The target is the bacterial ATP-dependent Clp protease adapter protein ClpS.

Target sequence (its residues carry no prefix): MAESPTPVATPLTTETPSTSAGDGLEARVIVYNCDCHTYQQVIGLFCECIPGMTASRAFELAWKIDHHGEAVVFTGAWKQAEEIAGKLGNGGLRVAIQ

Starting antibody Fv (heavy chain H: and light chain L:, each numbered sequentially): VH: EVQLQQSGPELVQPGASVKISCKTSGYFLEYFEMHWVKQSHGKSLEWIGGIDALDDDTSYKQSFKDKATLTVDKSSSTAYMELNSLTSEDSAVYYCATLDFFYWGQGTLVTVSA VL: DILLTQSPAILSVSPGERVSFSCRASQSVKNSLHWFQQRINGSPRLLIEYASTLQSGIPSRFSGSGSGTDFTLTINSVESEDIADYYCQQDYYTPSTFGSGTKLEIK

Backbone model:
Amino acid sequence: MAESPTPVATPLTTETPSTSAGDGLEARVIVYNCDCHTYQQVIGLFCECIPGMTASRAFELAWKIDHHGEAVVFTGAWKQAEEIAGKLGNGGLRVAIQ
Amino acid sequence: EVQLQQSGPELVQPGASVKISCKTSGYFLEYFEMHWVKQSHGKSLEWIGGIDALDDDTSYKQSFKDKATLTVDKSSSTAYMELNSLTSEDSAVYYCATLDFFYWGQGTLVTVSA
Amino acid sequence: DILLTQSPAILSVSPGERVSFSCRASQSVKNSLHWFQQRINGSPRLLIEYASTLQSGIPSRFSGSGSGTDFTLTINSVESEDIADYYCQQDYYTPSTFGSGTKLEIK
Repeated sequence: MAESPTPVATPLTTETPSTSAGDGLEARVIVYNCDCHTYQQVIGLFCECIPGMTASRAFELAWKIDHHGEAVVFTGAWKQAEEIAGKLGNGGLRVAIQ
Repeated sequence: EVQLQQSGPELVQPGASVKISCKTSGYFLEYFEMHWVKQSHGKSLEWIGGIDALDDDTSYKQSFKDKATLTVDKSSSTAYMELNSLTSEDSAVYYCATLDFFYWGQGTLVTVSA
Repeated sequence: DILLTQSPAILSVSPGERVSFSCRASQSVKNSLHWFQQRINGSPRLLIEYASTLQSGIPSRFSGSGSGTDFTLTINSVESEDIADYYCQQDYYTPSTFGSGTKLEIK
């Protein structure tokens, strides 16, 4: 099945304390490299989906993903991270929330 | 491979100016914001400012606004920091760094002596 | 400006020991805390981004944790090549600031 091919944002789990078991509910949105998008497509998605993103910053992140395999593209509240990850995933990017 | 190659050490008198270069290779300079960092002997790292090479937009820590001037020359793929009115407090190693501080130059020692 | 206090100033351990570096911020910097290694005569080297994201090329013995004001860098089995100064950095607030540093010595 898939289910519908709709991307699924990773839900927050609080059952197991992590080494960062702080009370800050800060999340990170991580995008992983794939050969499925051009730089222009990735930059467009970042600028469209991530608040405050500039084309210059989006390019920096795309380059980092391409050469280092992944990058943190957003940090903030968990609810906002879920919205951003969902939009990026709808664009076909490989996304995780941590 | 990305490289940031800084100009060599400077021994200068108080009141002089110095211009440190940071030549980039392995990428185009306009791809990333360039940051400059000061490290005084026995002290931690201190952010001076950054420059977006695409549009030459600069930002500075307030204490360095009248001390440092950041520029870029895209044709030579080189970023510059000029330090003016040097005093002994400016004696330090100065670094350029890019891609969110992942890539660093080798550092430039500036020594201000009488 | 955000003050980052690192403690202790010097850690002296034997090879193979687990060691932890502490960084405390004067107010919450959320997850925007990063860790650097600097060997003698070397440039800083980014180890950890956003509290816990291990950077490309960094050995898996390094890990980071924490959020808000209290952060920890851990080396689970220290090797001789880990002799260095370690710095934390925040960039949640402008200007970005660095901690005072912790020197790691190997007995």

Every structure and binding effect described here is predicted by computation, not measured.

## Candidate 1

Carrying glutamine in place of H:Phe102, the binder is predicted to bind far worse than the starting design, which remains the current lead. The phenylalanine, in CDR-H3, rests against His68 on a target helix. Glutamine replaces its flat, nonpolar ring with a flexible amide. The variant has no reliably modelled pose, so its contacts cannot explain the loss.

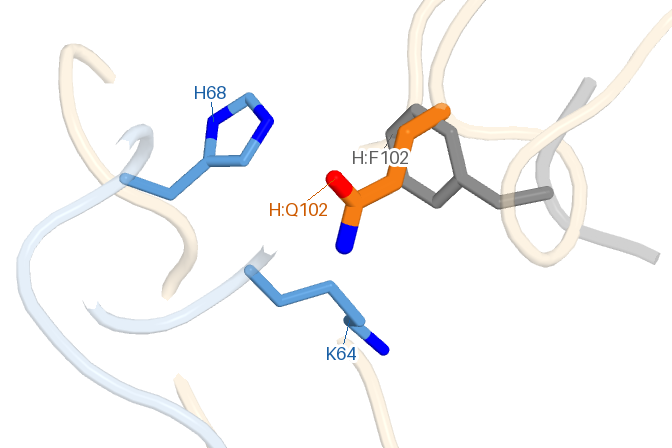
Glutamine in place of H:Phe102 near Lys64 and His68, with the old side chain gray, the new one orange and target residues blue. Here and below, any dashes link polar atoms that lie close in one sampled model; the description keeps to bonds found in a majority of the models.

## Candidate 2

Asparagine in place of H:Glu33, with glutamate in place of H:Asp100, leaves a large predicted advantage with the current lead. H:Glu33, in CDR-H1, only grazes Glu60. H:Asp100, in CDR-H3, forms salt bridges with Arg57 and Lys64 while lying near the like charge of Glu60. Glutamate keeps the charge but reaches farther, which may not suit that spacing. No dependable pose emerges, and this pair does not separate the two effects.

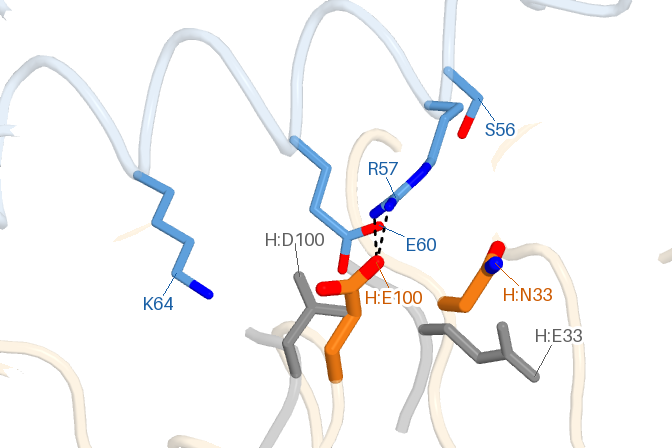
Asparagine in place of H:Glu33 and glutamate in place of H:Asp100, with Ser56, Arg57, Glu60 and Lys64.

## Candidate 3

The predicted outcome of glutamate in place of H:Phe102 is a large loss in target engagement. The placement of the binder is again uncertain. Glutamate and glutamine fare similarly, which suggests that losing the ring beside His68 matters more than gaining a charge.

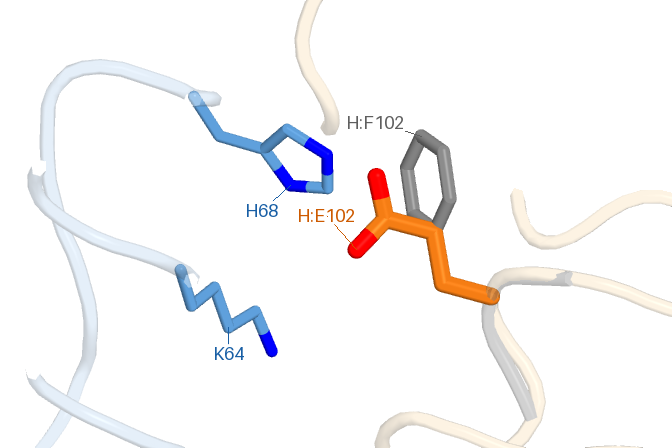
Glutamate in place of H:Phe102 near Lys64 and His68, with the variant laid onto the earlier design's pose.

## Candidate 4

With glutamate in place of H:Phe102 and arginine in place of L:Tyr92, computed engagement is greatly reduced relative to the current lead. The tyrosine, in CDR-L3, has no consistent contact with the target, and the variant yields no trustworthy pose. Since the glutamate causes a large loss alone, this says little about the arginine.

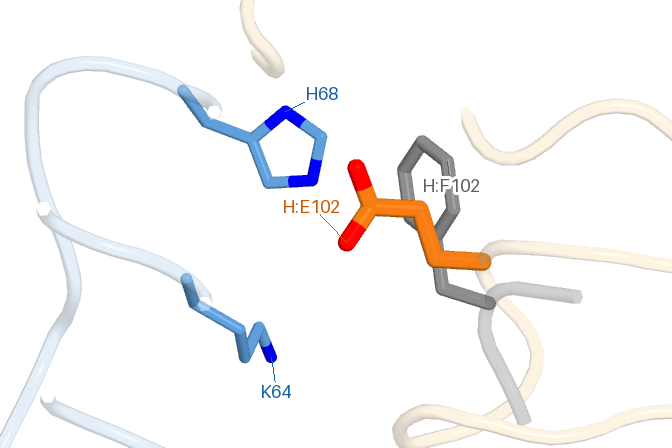
Glutamate in place of H:Phe102, with Lys64 and His68.

## Candidate 5

The variant with leucine in place of L:Thr53 is a better predicted binder and becomes the current lead. This CDR-L2 position faces the target's strands, where threonine packs against Val72. Leucine instead meets Arg28 and Ile30, and H:Leu99 picks up a contact with Glu60. The larger nonpolar side chain plausibly suits both the isoleucine and the hydrocarbon stem of the arginine.

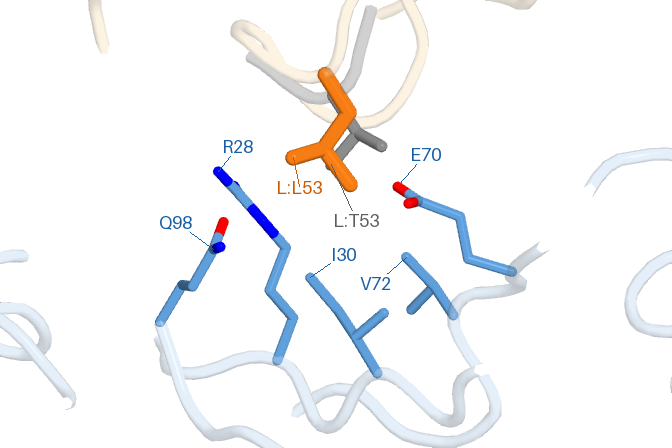
Leucine in place of L:Thr53, among Arg28, Ile30, Glu70, Val72 and Gln98.

## Candidate 6

According to the prediction, asparagine in place of H:Phe102 makes the binder worse than the current lead. Asparagine still packs against His68, so the contacts alone do not account for the drop. A small polar amide probably offers the histidine a poorer surface than an aromatic ring does.

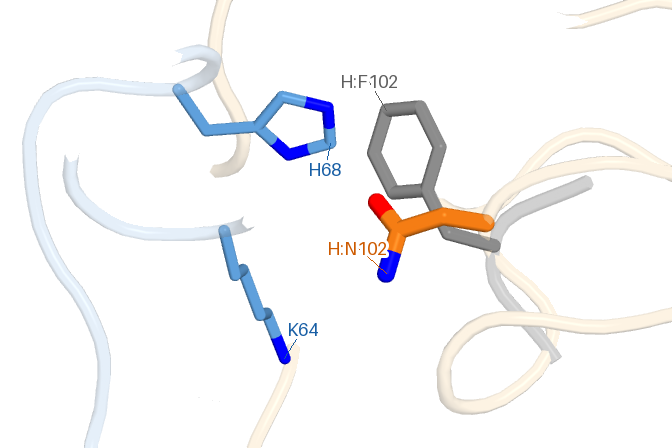
Asparagine in place of H:Phe102, with Lys64 and His68.

## Candidate 7

Carrying glutamate in place of H:Phe28 and tyrosine in place of H:Phe102, the binder is expected to bind about as well as the current lead, which is retained. In CDR-H1, the glutamate gives up the phenylalanine's packing against Phe59. Tyrosine keeps both an aromatic ring and the contact with His68. Both mutations may be tolerated, although a gain from one could hide a loss from the other.

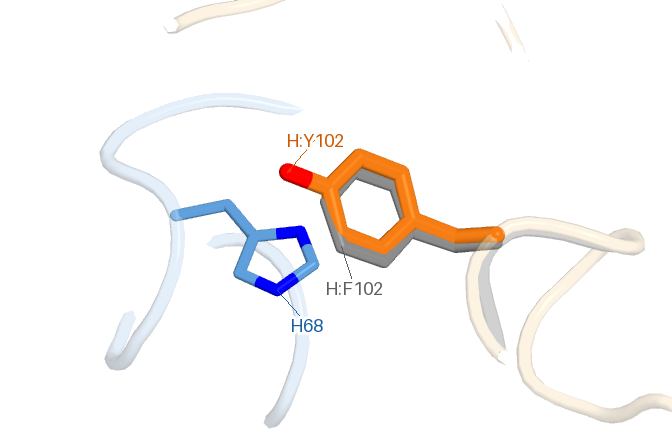
Tyrosine in place of H:Phe102, beside His68.

## Candidate 8

Methionine in place of L:Asn31, with arginine in place of L:Tyr92, gives the variant the predicted advantage, and both mutations enter the current lead. The asparagine, in CDR-L1, packs against the loop residue Glu26 and hydrogen-bonds to its backbone. Methionine bonds to Glu26 through its own backbone and extends the packing to Ala27 and Arg28, while L:Tyr50 stops packing against Arg28.

At position 92, tyrosine only brushes Glu26 and arginine makes no persistent contact in this model. The long, flexible methionine offers the more visible explanation, but arginine's charge could also suit the acidic loop, and neither is tested alone.

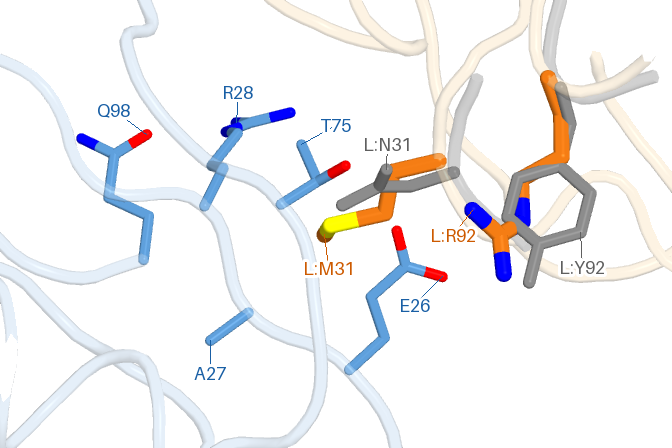
Methionine in place of L:Asn31 and arginine in place of L:Tyr92, with Glu26, Ala27, Arg28, Thr75 and Gln98.

## Candidate 9

For leucine in place of H:Phe28 and arginine in place of L:Lys30, the computed outcome is a loss of engagement, so neither is kept. Leucine fails to hold the contact with Phe59, while arginine, in CDR-L1, packs against Glu26 as lysine does. Candidate 7 also loses the Phe59 contact yet ties, so the contacts leave the cause unclear.

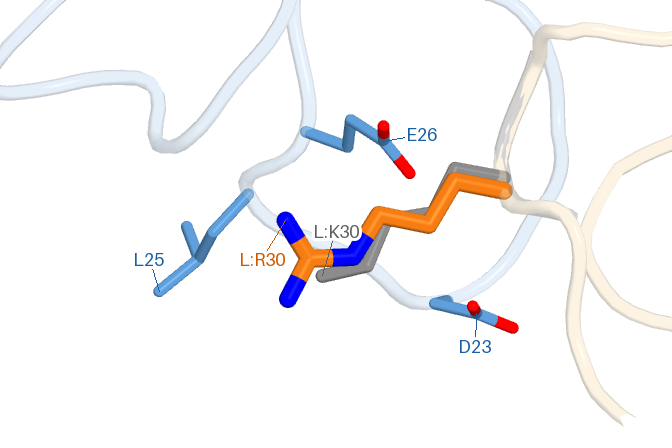
Arginine in place of L:Lys30, with Asp23, Leu25 and Glu26.

## Candidate 10

With tryptophan in place of H:Phe32 and lysine in place of H:Leu99, predicted engagement falls below that of the current lead. Tryptophan, in CDR-H1, keeps the packing against Phe59, Glu60 and Trp63. Lysine, in CDR-H3, abandons leucine's contacts with Glu60, Trp63 and Lys64 and puts a positive charge near Arg57.

The binder shifts, losing the salt bridge from H:Asp100 to Arg57 and the H:Phe28 contact with Phe59. In exchange, L:Tyr50 packs against Arg28 and L:Gln55 hydrogen-bonds to Lys64. Repulsion and lost packing at position 99 are plausible causes, though tryptophan's bulk may contribute.

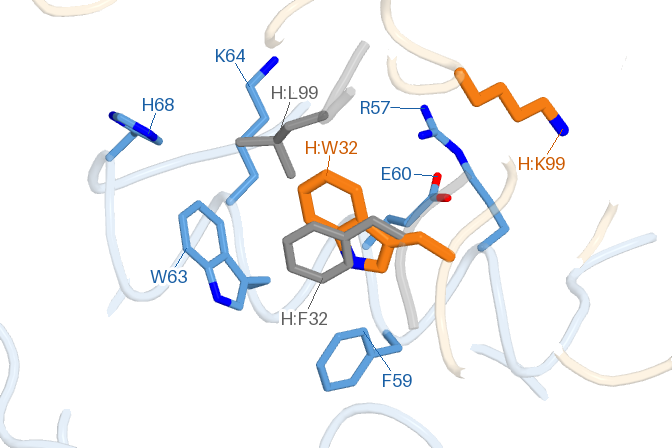
Tryptophan in place of H:Phe32 and lysine in place of H:Leu99, with Arg57, Phe59, Glu60, Trp63, Lys64 and His68.

## Candidate 11

The variant with aspartate in place of L:Ser52 is modelled as a better binder and takes over as the current lead. In CDR-L2, serine's hydrogen bond to Arg28 becomes a salt bridge. The neighbouring target loop also gains contacts, with L:Lys30 and L:Ser67 packing against Gly24, and L:Met31 against Leu25. A short acid complements the arginine's charge and may help seat the light chain against that loop.

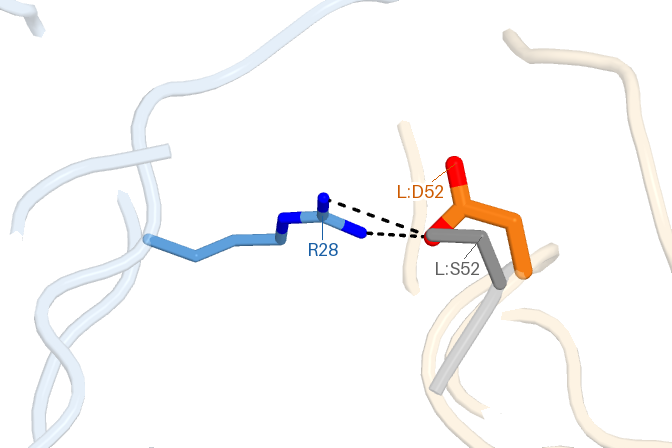
Aspartate in place of L:Ser52, beside Arg28.

## Candidate 12

According to the prediction, methionine in place of H:Leu29 together with glutamate in place of H:Leu99 leaves binding far weaker than in the current lead. Methionine, in CDR-H1, loses leucine's contact with Trp63. Glutamate gives up the packing against Glu60, Trp63 and Lys64 and brings a like charge close to Glu60. Both H:Asp100 salt bridges disappear, as does the H:Leu54 contact with Ser56.

With Arg57 and Glu60 both nearby, either charge at position 99 seems to meet repulsion. Each charged residue, however, is tested only alongside another mutation.

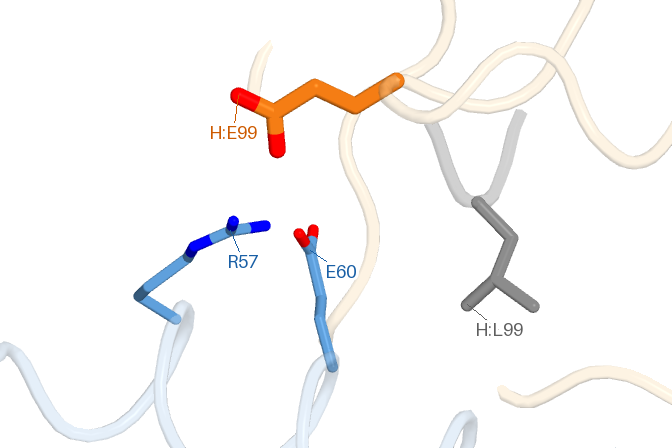
Glutamate in place of H:Leu99 near Arg57 and Glu60, with the old binder laid onto the new pose.

## Candidate 13

Carrying glutamate in place of H:Phe102 and asparagine in place of L:Ser32, the binder is predicted to bind far worse than the current lead. Glutamate packs against His68 and hydrogen-bonds to it, but H:Tyr103 loses its own hydrogen bond to that histidine. H:Asp52 and H:Leu54 both let go of Ser56. In CDR-L1, asparagine just reaches Glu26 and Thr75, where serine has no stable contact. Given candidate 3, the glutamate is the likelier cause.

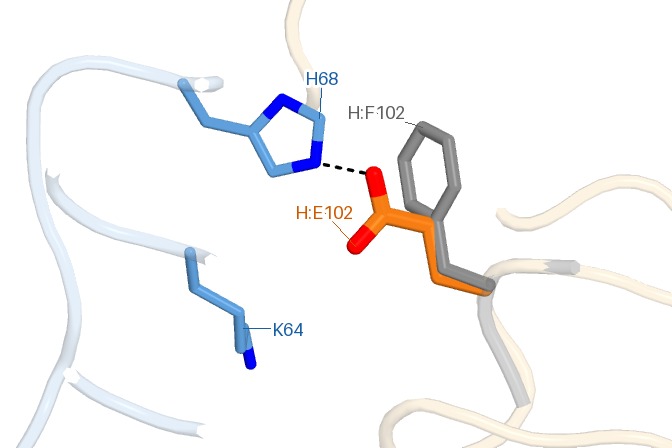
Glutamate in place of H:Phe102, shown with Lys64 and His68.

## Candidate 14

Glutamate in place of H:Asp100, this time alone, leaves the current lead far ahead in predicted binding. The salt bridges to Arg57 and Lys64 survive, and the acid is no longer close to Glu60. Yet the pose moves, and the contacts of H:Phe28 with Phe59 and H:Leu54 with Ser56 are lost. The extra methylene may preserve the charge pairs only by displacing the binder. This mutation could also be enough to explain candidate 2.

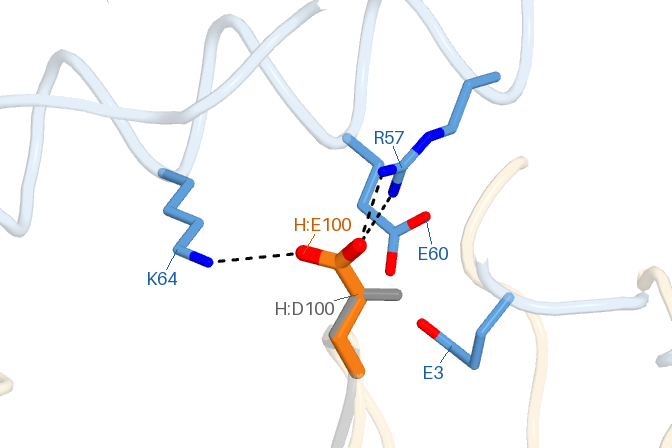
Glutamate in place of H:Asp100 with Glu3, Arg57, Glu60 and Lys64, the old binder laid onto the new pose.

## Candidate 15

The computed outcome of valine in place of H:Leu54 and leucine in place of L:Asp52 is a large loss of engagement. In CDR-H2, the shorter valine scarcely reaches Ser56, against which leucine packs. L:Leu52 touches Arg28 but cannot form a salt bridge. The binder shifts, and although L:Tyr50 regains packing against Arg28, L:Leu53 loses it. L:Lys30 and L:Met31 also lose Gly24 and Leu25, respectively. This supports the value of the acid at position 52, though valine may share the blame.

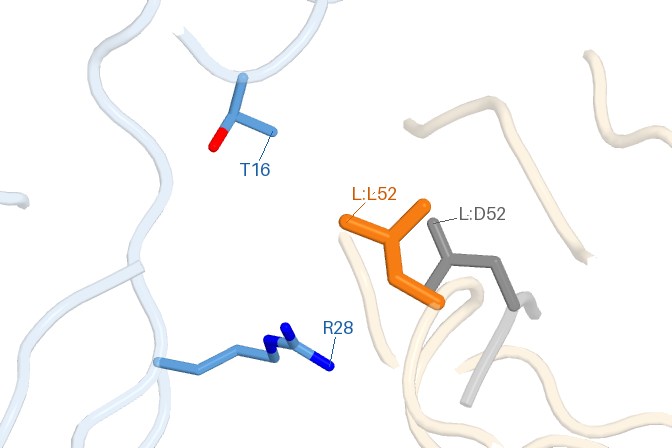
Leucine in place of L:Asp52, with Thr16 and Arg28.

## Candidate 16

With phenylalanine in place of H:Leu54, predicted engagement is reduced relative to the current lead. Both side chains pack against Ser56, so the contacts offer no clear reason. Leucine may simply fit beside this small helix residue better than a rigid ring.

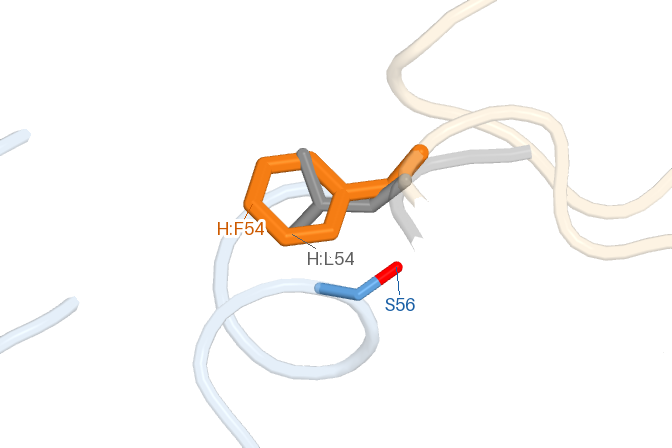
Phenylalanine in place of H:Leu54, beside Ser56.

## Candidate 17

The variant with only glutamate in place of H:Phe102 is a far worse predicted binder than the current lead. Glutamate again packs against His68 and hydrogen-bonds to it, but the pose changes and H:Tyr103 loses both its packing and its hydrogen bond there. The backbone of H:Tyr31 gains a hydrogen bond to Ser56. The new polar contacts appear to be a poor exchange for two aromatic rings against the histidine.

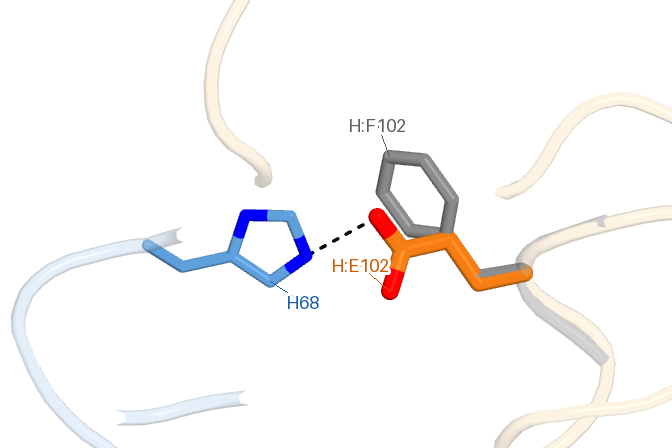
Glutamate in place of H:Phe102 beside His68, with the old binder laid onto the new pose.

## What the predictions favor

The best design is candidate 11, which has a confidently modelled interface and is predicted to bind far better than the start. It carries four light-chain mutations: methionine in place of L:Asn31, aspartate in place of L:Ser52, leucine in place of L:Thr53 and arginine in place of L:Tyr92.

Final sequence: VH: EVQLQQSGPELVQPGASVKISCKTSGYFLEYFEMHWVKQSHGKSLEWIGGIDALDDDTSYKQSFKDKATLTVDKSSSTAYMELNSLTSEDSAVYYCATLDFFYWGQGTLVTVSA VL: DILLTQSPAILSVSPGERVSFSCRASQSVKMSLHWFQQRINGSPRLLIEYADLLQSGIPSRFSGSGSGTDFTLTINSVESEDIADYYCQQDRYTPSTFGSGTKLEIK

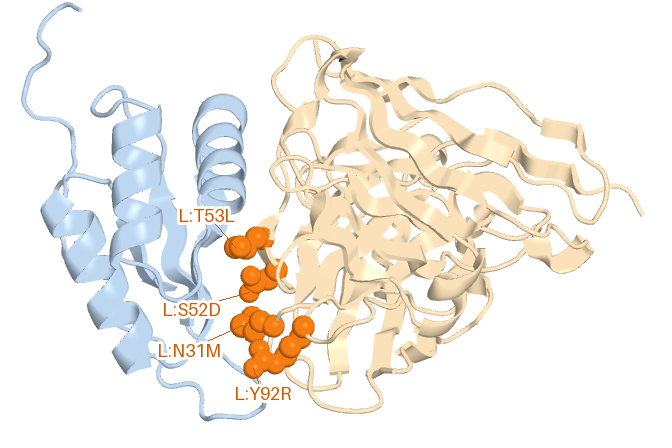
The whole final complex, with the target pale blue, the binder pale orange and the side chains that differ from the start as orange spheres.

On the target's strands and adjoining loop, the predictions favor surrounding Arg28 with an acid at L:52 and a leucine at L:53, each supported by a single mutation. L:Tyr50 adds a backbone hydrogen bond to Arg28 and packs against Val72 and Thr75. Methionine at L:31 and arginine at L:92 are favored as a pair. In the final model, the methionine packs against Leu25 and Arg28, and the arginine forms a salt bridge with Glu26 that is not seen when it is first introduced.

On the helical face, the predictions favor keeping the starting residues. Aromatic and aliphatic side chains, including H:Tyr27, H:Leu29, H:Phe32, H:Leu99 and H:Tyr103, gather around Trp63. His68 is best served by an aromatic ring at H:102 beside H:Tyr103. Arg57 and Lys64 call for a short acid at H:100, with L:Glu49 also pairing with Lys64, and leucine is the best residue tried at H:54, against Ser56.

The changes to avoid are amides or glutamate at H:102, a longer acid at H:100 and phenylalanine at H:54. Paired mutations also argue, less firmly, against either charge at H:99 and against removing the acid at L:52. A retained salt bridge or a new hydrogen bond does not ensure better predicted binding when the surrounding packing is lost.